# Engineering a nanobody against HlyC

The target is the protein-lysine myristoyltransferase HlyC from Escherichia coli.

Target sequence: MNRNNPLEVLGHVSWLWASSPLHRNWPVSLFAINVLPAIRANQYALLTRDNYPVAYCSWANLSLENEIKYLNDVTSLVAEDWTSGDRKWFIVWIAPFGDNGALYKYMRKKFPDELFRAIRVDPKTHVGKVSEFHGGKIDKQLANKIFKQYHHELITEVKNKSDFNFSLTG

Starting nanobody, numbered sequentially rather than by an antibody scheme: EVQLVESGGGLVQPGRSLTLSCAASGSSVRGAVMGWYRQAPGKQRELVAAIFLFDTNYADSVKGRFTISRDNAKNSIYLQMNSLRPEDTALYYCARRRVLQEEYGYWGQGTQVTVSS

Here is the predicted structure of the unmutated complex.
């Protein structure tokens, strides 16, 4: 659920950040890179239970060029990039108290016809895979077709730039 | 053009310490997977340590003795090697890949570490 007061949202997200074993040791500069653009663009969801935050996600709407930039370096996006196109990527997804399912269900209802991708990284191998998310009203076969088109567009653009070596399957 | 240049190798006595450096150019080390590999004569190249953001991973043979770190301002990674043993003798390589790739795409020339009395 989005709130109108940016400072209050920052406070809630900071609480989640501090409560997360993954995030609590990250420098403030990564918080600024990954959270402030989302609040500015109103591209986040924050769930609360009994007036305490329990889950947060943010997403960027990327152009194809910025998608390539993000996949080359996951810290490369600047604030303007978050509203550069219509290729949606989850940048932060945090539910440190076991509320992942609640956030997932909320997002399927909030964006019933939308498609998102996310990078999910194996903590032992550091090999990432693309996780695919589709809203609750979009047909799975249609979603799969569109995700394949996203991959095709990306590969075609990478072939036009000789200095990229890229694979979506990992 | 992505380039990785290792330095800091040398001859050291067992039990001593050494710090390896890898300076990157042409691409940032911050949001990529960076790793140190080593290859001893007659052996296959093996992963020593890897870093992605704030997650690190180590080969069992070096856990507790070696530490990988990253300095984003210098666009560099480091390998602090403590309690060195003769079996740590190898050519040490810096490597970079994107998080979605299984294989490293960029390698340095290597820096030799020799641990001998």
């Amino acid at each position: 659920m989005n709130r109108n007061n940016p400072l209050e949202v920052l406070g809630h997200v900071s609480w989640l950040w501090a409560s997360s074993p993954l995030h609590r040791n990250w420098p403030v500069s990564l918080f600024a890179i990954n959270v402030l653009p989302a609040i500015r663009a109103n591209q986040y969801a924050l769930l609360t239970r009994d007036n305490y935050p329990v889950a947060y996600c943010s997403w960027a709407n990327l152009s194809l060029e910025n998608e390539i930039k993000y996949l080359n370096d996951v810290t490369s996006l600047v604030a303007e990039d978050w509203t550069s196109g219509d290729r949606k990527w989850f940048i932060v997804w945090i539910a440190p108290f076991g509320d992942n399912g609640a956030l997932y269900k909320y997002m399927r209802k909030k964006f019933p016809d939308e498609l998102f991708r996310a990078i999910r990284v194996d903590p032992k191998t550091h090999v990432g895979k693309v996780s695919e998310f589709h809203g609750g009203k979009i047909d799975k076969q249609l979603a799969n077709k569109i995700f394949k088109q996203y991959h095709h567009e990306l590969i075609t653009e990478v072939k036009n730039k000789s200095d990229f070596n890229f694979s979506l399957t990992g | 053009e992505v380039q990785l240049v290792e330095s800091g190798g040398g001859l050291v006595q067992p039990g001593r310490s050494l710090t390896l450096s890898c300076a990157a150019s042409g691409s940032s080390v911050r949001g990529a997977v960076m790793g140190w590999y080593r290859q001893a004569p007659g052996k296959q190249r093996e992963l020593v340590a890897a870093i992605f953001l704030f997650d690190t991973n180590y080969a069992d043979s070096v856990k507790g003795r070696f530490t990988i770190s990253r300095d984003n301002a210098k666009n560099s990674i480091y390998l602090q090697m403590n309690s060195l043993r003769p079996e740590d003798t190898a050519l040490y390589y810096c490597a970079r890949r994107r998080v979605l790739q299984e294989e490293y795409g960029y390698w340095g020339q290597g820096t030799q570490v020799t641990v001998s009395s």

All structures here, and all effects of changes on binding, are computed rather than measured.

## Variant 1: G31L/R97T

G31L/R97T is computed to be strongly unfavorable against the starting nanobody, which remains the working design. In CDR1, the backbone of G31 hydrogen-bonds to target D73 and V74, while R97 in CDR3 bonds to the backbone of target T125 and H126. The variant cannot be placed reliably. Leucine may block the close approach that glycine allows, but the loss of arginine could also be responsible.

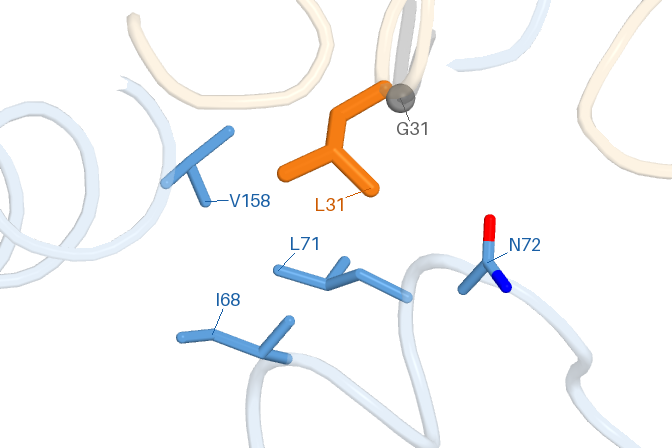
G31L with the old binder laid onto the new pose, showing the old residue in gray, the new in orange, and target I68, L71, N72 and V158 in blue. Dashes in these pictures mark polar contacts in a single prediction; some don't hold up in repeat predictions, and the text doesn't count them.

## Variant 2: F52N

In CDR2, F52N is computed to be highly unfavorable and is discarded. The phenylalanine ring rests against target V74, V121 and H126, and with asparagine no dependable binding mode emerges. A small polar amide is probably a poor cover for this largely nonpolar patch.

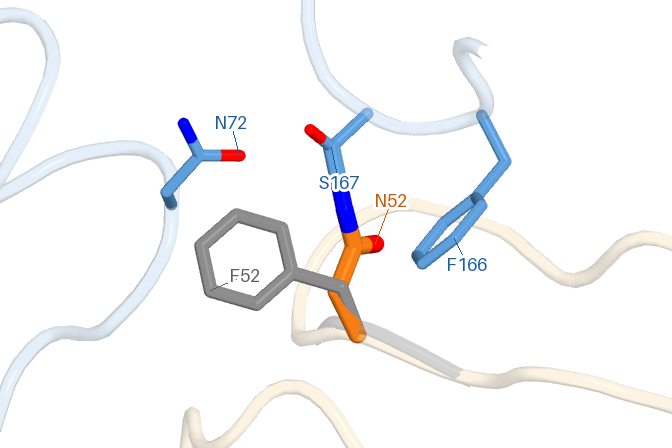
F52N, with the old binder overlaid on the new pose, near target N72, F166 and S167.

## Variant 3: F52E

The computed effect of F52E is also very unfavorable. The ring's packing again gives way to an uncertain pose. Glutamate would have to shed water to sit against the target's valines, and together the two replacements suggest that this position needs hydrophobic bulk. F52 stays.

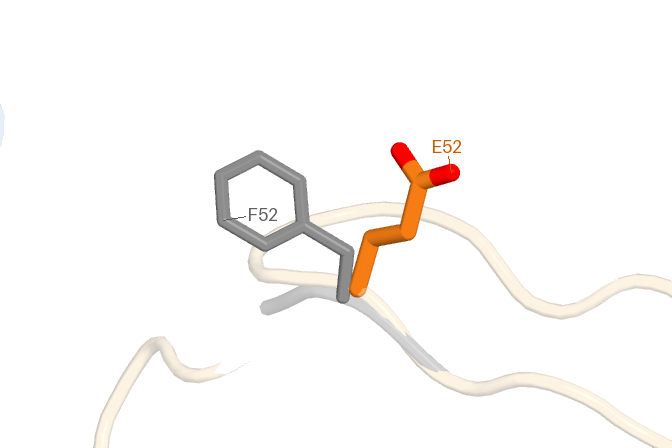
F52E, with the old binder overlaid on the new pose and no target residue close enough to draw.

## Variant 4: R96Q

R96Q, in CDR3, is computed to be strongly unfavorable and is dropped. Arginine hydrogen-bonds to the backbone of target N72, whereas glutamine only grazes N72 and L168. Other contacts come and go around it, but the simplest inference is that the shorter side chain cannot reach a valuable backbone partner.

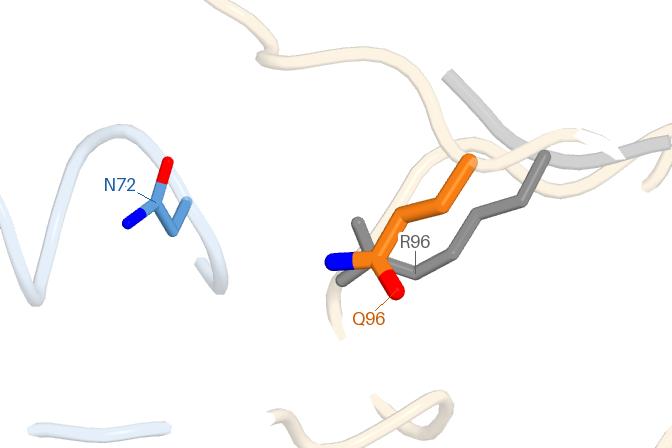
R96Q beside target N72.

## Variant 5: A50Y/L53I

The CDR2 pair A50Y/L53I comes out as very unfavorable in the computation and is not kept. Binder A50 sits at the edge of target H126, and L53 lies against target W26 and V74. The variant has no trustworthy pose, so crowding by tyrosine and a poor fit of the β-branched isoleucine both remain possible.

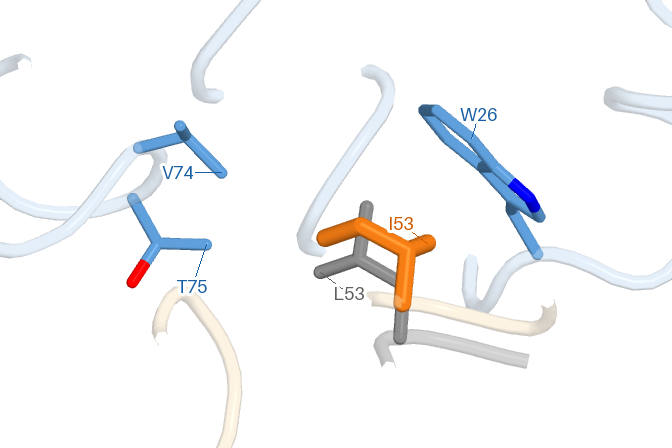
L53I with target W26, V74 and T75.

## Variant 6: E102T

E102T is computed to be unfavorable, leaving the working design unchanged. This CDR3 glutamate hardly meets target V127, while threonine packs against it. Elsewhere, binder Q101 gains target F166 and binder L53 loses target V74. The local contacts do not explain the decline.

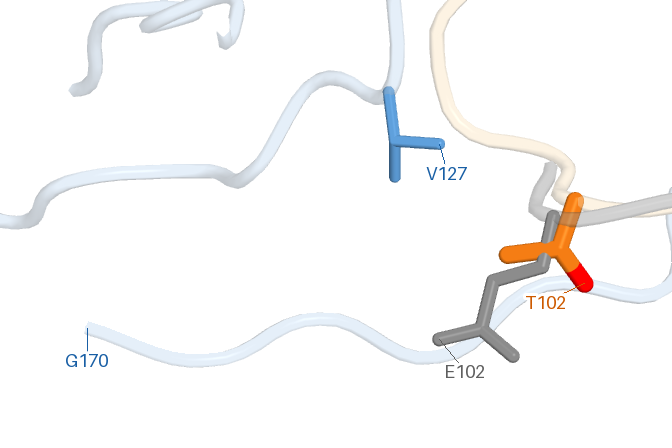
E102T with target V127 and G170.

## Variant 7: L100F

L100F is computed to be probably unfavorable, so leucine stays. In CDR3 it fits among target L71, G128, K129, V130 and F166, of which phenylalanine retains only L71 and F166. Despite some gains by neighboring residues, the flat, rigid ring may suit this site less well.

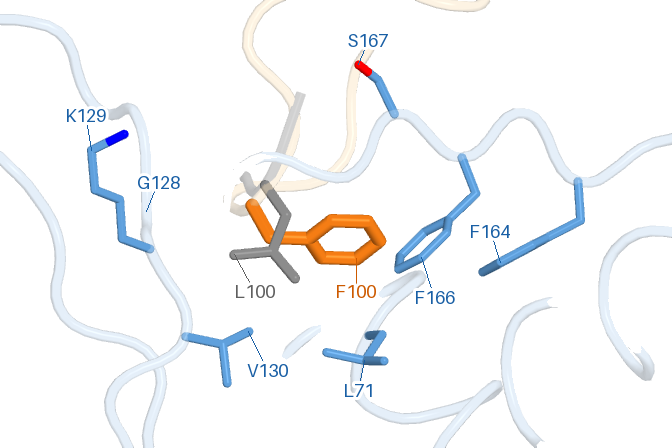
L100F among target L71, G128, K129, V130 and F166.

## Variant 8: V99G/Q101I/E102I

Together, V99G/Q101I/E102I are computed to be strongly unfavorable and are set aside. Binder V99 packs against target I119 and V121 and shares a backbone hydrogen bond with G128; glycine merely brushes target L71 and N72. In the shifted pose, I101 trades glutamine's bond to target N165 for contact with V130, and I102 reaches target V158. Losing the valine may loosen CDR3, though its effect is not isolated.

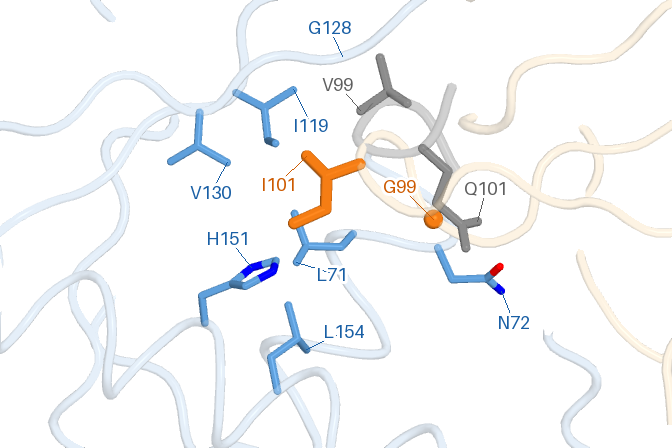
V99G and Q101I, with the old binder overlaid on the new pose, near target L71, N72, I119, G128 and V130.

## Variant 9: F52S/F54W/R96H

The computed result for F52S/F54W/R96H is unfavorable, and none is retained. The pose moves, and binder W54 covers target V74, I119 and V121, overlapping the patch F52 occupied, while S52 meets target V127. Binder H96 preserves the bond to the target's N72 backbone, but V99 loses its bond to target G128. Tryptophan may be compensating in part for the missing ring at 52.

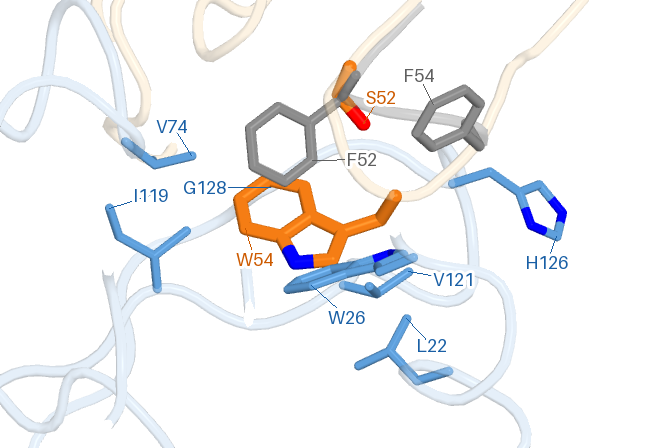
F54W and F52S, with the old binder overlaid on the new pose, near target L22, W26, V74, I119 and V121.

## Variant 10: G31Y/T56Q/N57D

G31Y/T56Q/N57D is computed to be unfavorable by a wide margin and is dropped. Beforehand, binder G31 bonds to target D73 and V74, T56 skims target H126, and N57 bonds to the backbone of target K124. Afterward, the complex is too uncertain to interpret. Bulk at 31 is again a suspect, although the CDR2 changes may contribute.

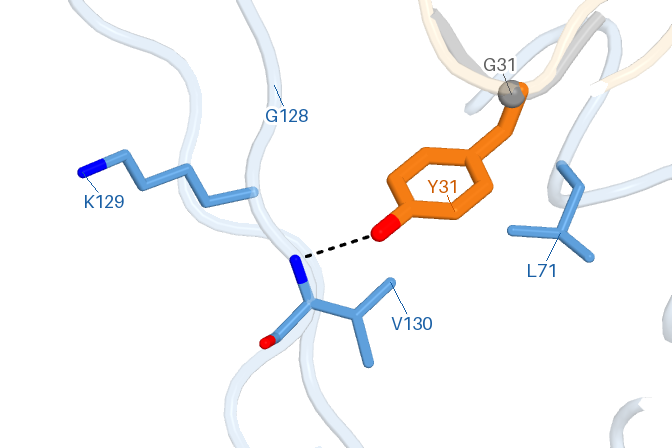
G31Y, with the old binder overlaid on the new pose, near target L71, G128, K129 and V130.

## Variant 11: F54Y/Q101L

F54Y/Q101L is computed to be favorable and becomes the working design. Tyrosine keeps phenylalanine's contacts with target W26, P27 and L30. At binder position 101, a hydrogen bond to the target's N165 backbone gives way to packing against target L71 and the helix residues L154 and I155.

The pose shifts, with binder F52 leaving target H126 and gaining I119, V127 and G128. Covering the hydrophobic helix surface with leucine is a plausible source of the gain, but neither change is tested alone.

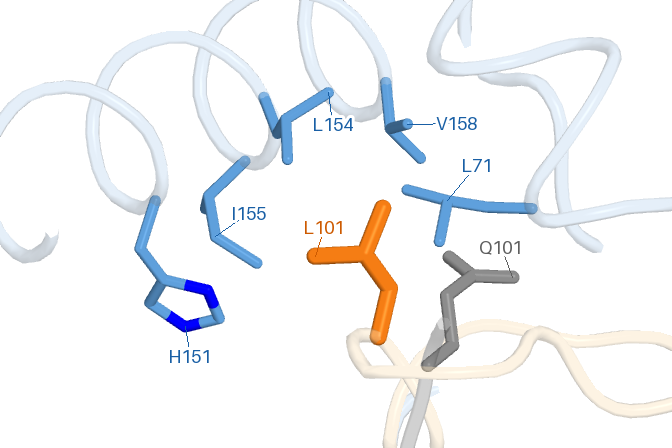
Q101L, with the old binder overlaid on the new pose, near target L71, H151, L154, I155 and V158.

## Variant 12: S28T

Against the new working design, S28T is computed to be unfavorable and is not adopted. This CDR1 serine now scarcely reaches target D73, and threonine forms a hydrogen bond to it. However, binder N57 loses its hold on target T125, and F52 loses target V127. Those losses may outweigh the new bond, which must also compete with water.

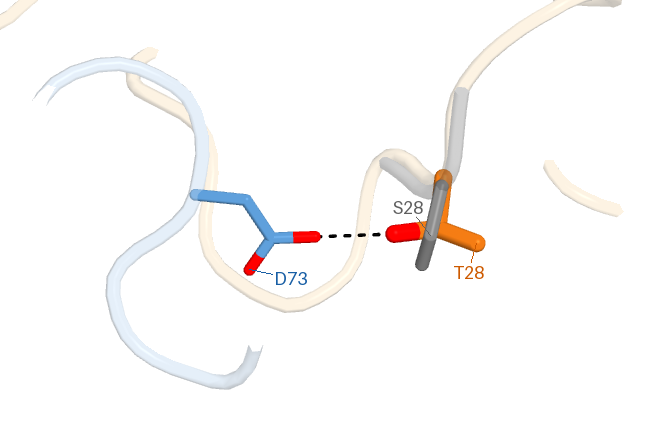
S28T beside target D73.

## Variant 13: Y106Q

Y106Q is computed to be roughly neutral, and the working design keeps tyrosine. At the end of CDR3, Y106 lies along target D163, F164 and N165, hydrogen-bonding to the first two. Glutamine touches and bonds to N165 as the pose adjusts, and binder E1 picks up target D163. This target loop seems to accept alternative polar partners.

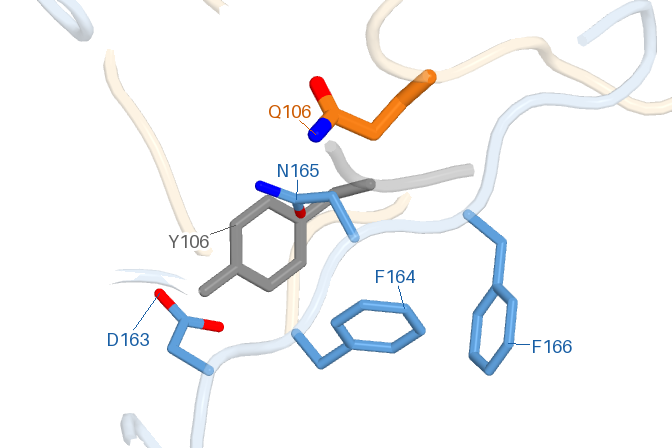
Y106Q with target D163, F164, N165 and F166.

## Variant 14: V99W/L100S

Computation finds V99W/L100S unfavorable, so both CDR3 residues stay as they were. Tryptophan keeps much of valine's environment and adds target V74 and V121. Serine makes a backbone bond with target G128 but gives up leucine's packing against L71, V130 and H151. The pose shifts, and binder F52 loses target I119 and V127. Extra bulk at 99 apparently does not make up for the packing lost around it.

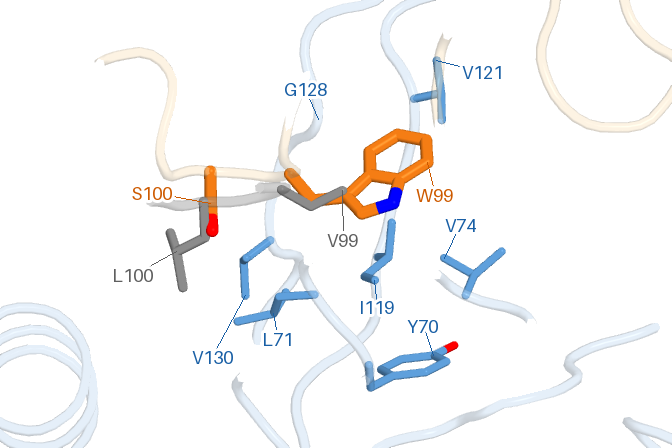
V99W and L100S among target L71, V74, I119, V121, G128 and V130.

## Variant 15: R96Y

R96Y leaves computed binding about the same and is not carried forward. Arginine bonds to both the backbone and side chain of target N72, and tyrosine retains the backbone bond. Since glutamine lost that bond and fared much worse, reaching the backbone appears more important than carrying a positive charge.

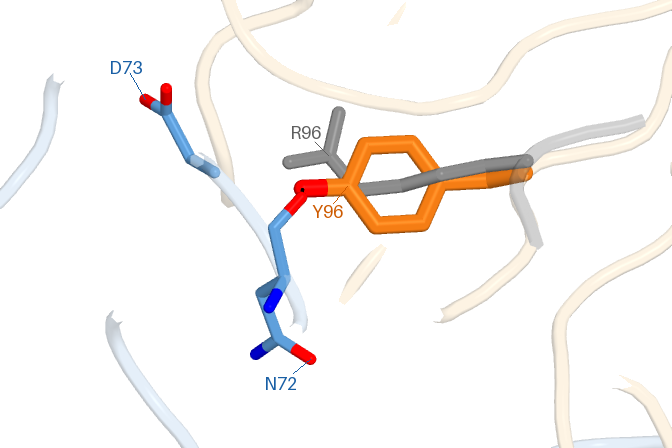
R96Y with target N72 and D73.

## Variant 16: R30L/D55N/E102M

R30L/D55N/E102M is computed to be slightly favorable, and all three enter the working design. Binder L30 rests on target T75 as arginine did, N55 keeps aspartate's contacts with target V121 and H126, and M102 remains peripheral, near target F166. Each change removes a charge, which may lower the cost of shedding water. The contacts do not single out a cause.

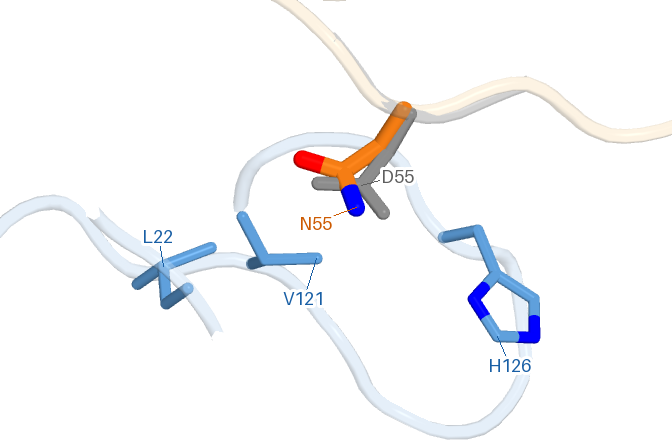
D55N with target L22, V121 and H126.

## Variant 17: R96T/E103K/G105L

The CDR3 combination R96T/E103K/G105L is computed to be unfavorable and is discarded. Threonine loses the bond to target N72. Lysine meets target V127 in place of glutamate's backbone pairing with L168, and leucine forfeits glycine's backbone bonds with target N165 and F166. The pose shifts, plausibly because CDR3 is less well paired with the target's C-terminal stretch, though the three effects cannot be separated.

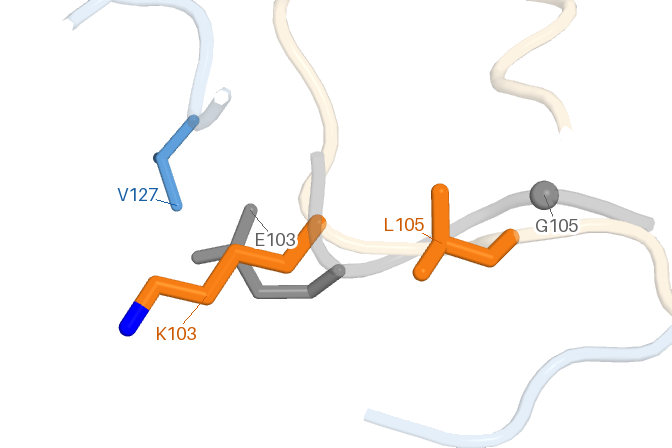
E103K and G105L, with the old binder overlaid on the new pose, and target V127.

## Variant 18: T56I

On its own, T56I is computed to be slightly favorable and joins the working design. The CDR2 threonine makes only glancing contact with target H126, whereas isoleucine hydrogen-bonds to it through its backbone. Binder L101 also gains target V158. Because the new bond uses the main chain, the side chain may help indirectly by changing how the loop sits.

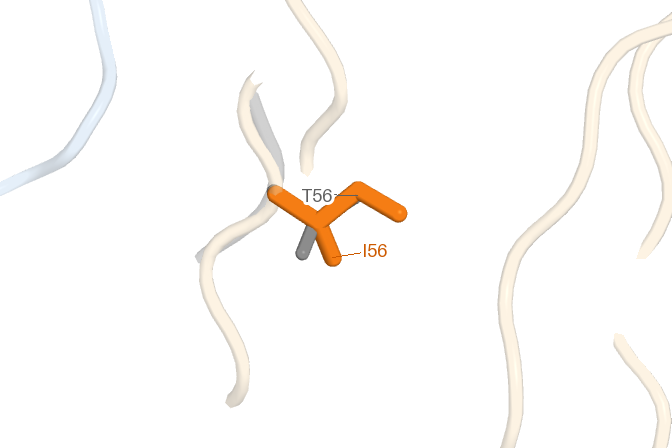
T56I, with no target residue close enough to draw.

## Variant 19: L30V/G31T/I56T

L30V/G31T/I56T is computed to be strongly unfavorable and is rejected. In the working design, binder L30 touches target T75, G31 pairs with the backbone of target V74, and I56 bonds to target H126. No convincing pose is found for the variant. Reverting 56 undoes only a small gain, so suspicion falls on the adjacent β-branched residues in CDR1.

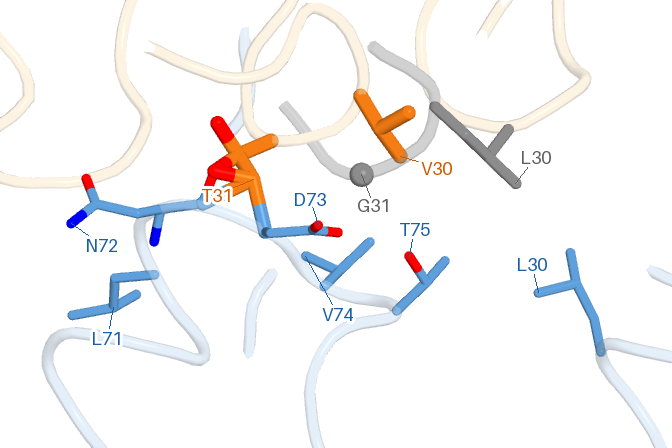
Binder G31T and L30V with target L30, L71, N72, D73, V74 and T75.

## The resulting design

The best design overall is variant 18, which carries R30L/F54Y/D55N/T56I/Q101L/E102M. It is computed to be far more favorable than the start, and its interface is predicted with confidence.

Final sequence: EVQLVESGGGLVQPGRSLTLSCAASGSSVLGAVMGWYRQAPGKQRELVAAIFLYNINYADSVKGRFTISRDNAKNSIYLQMNSLRPEDTALYYCARRRVLLMEYGYWGQGTQVTVSS

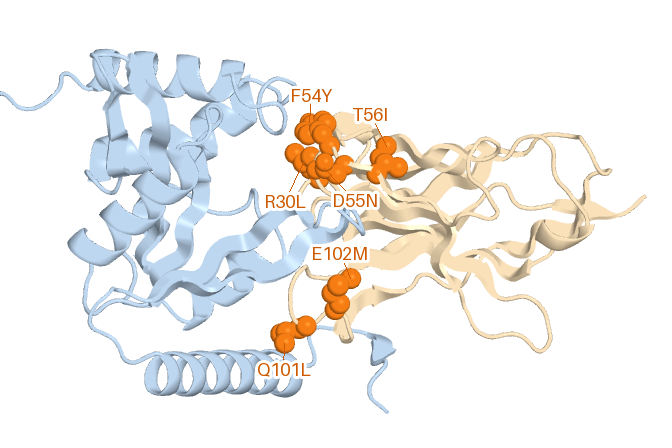
The whole final complex, with the target in pale blue, the binder in pale orange and side chains that differ from the start as orange spheres.

## What HlyC wants from a binder

The predictions favor a hydrophobic center shared by CDR2 and CDR3. Binder F52 and V99 cover the region around target I119 and G128, while L53 and an aromatic residue at 54 meet target W26. Leucine suits both 100, against target L71, V130 and H151, and 101, against the target helix at L154, I155 and V158.

Around that center, they favor hydrogen bonds involving the backbone. Binder G31 pairs with target V74, E103 and G105 pair with the target's C-terminal stretch, and I56 and N57 hold target H126 and T125. Position 96 appears to need a side chain that reaches the target's N72 backbone, as arginine and tyrosine do. Uncharged residues are acceptable at binder positions 30, 55 and 102, and 106 takes tyrosine or glutamine.

The clearest things to avoid, by these predictions, are polar replacements for F52 and glutamine at 96. Every variant replacing G31, V99 or G105 also fares worse, although always alongside other changes. Finally, a new local contact is not enough reason to keep a change: S28T and E102T each add one, yet both lose contacts elsewhere and lower predicted binding.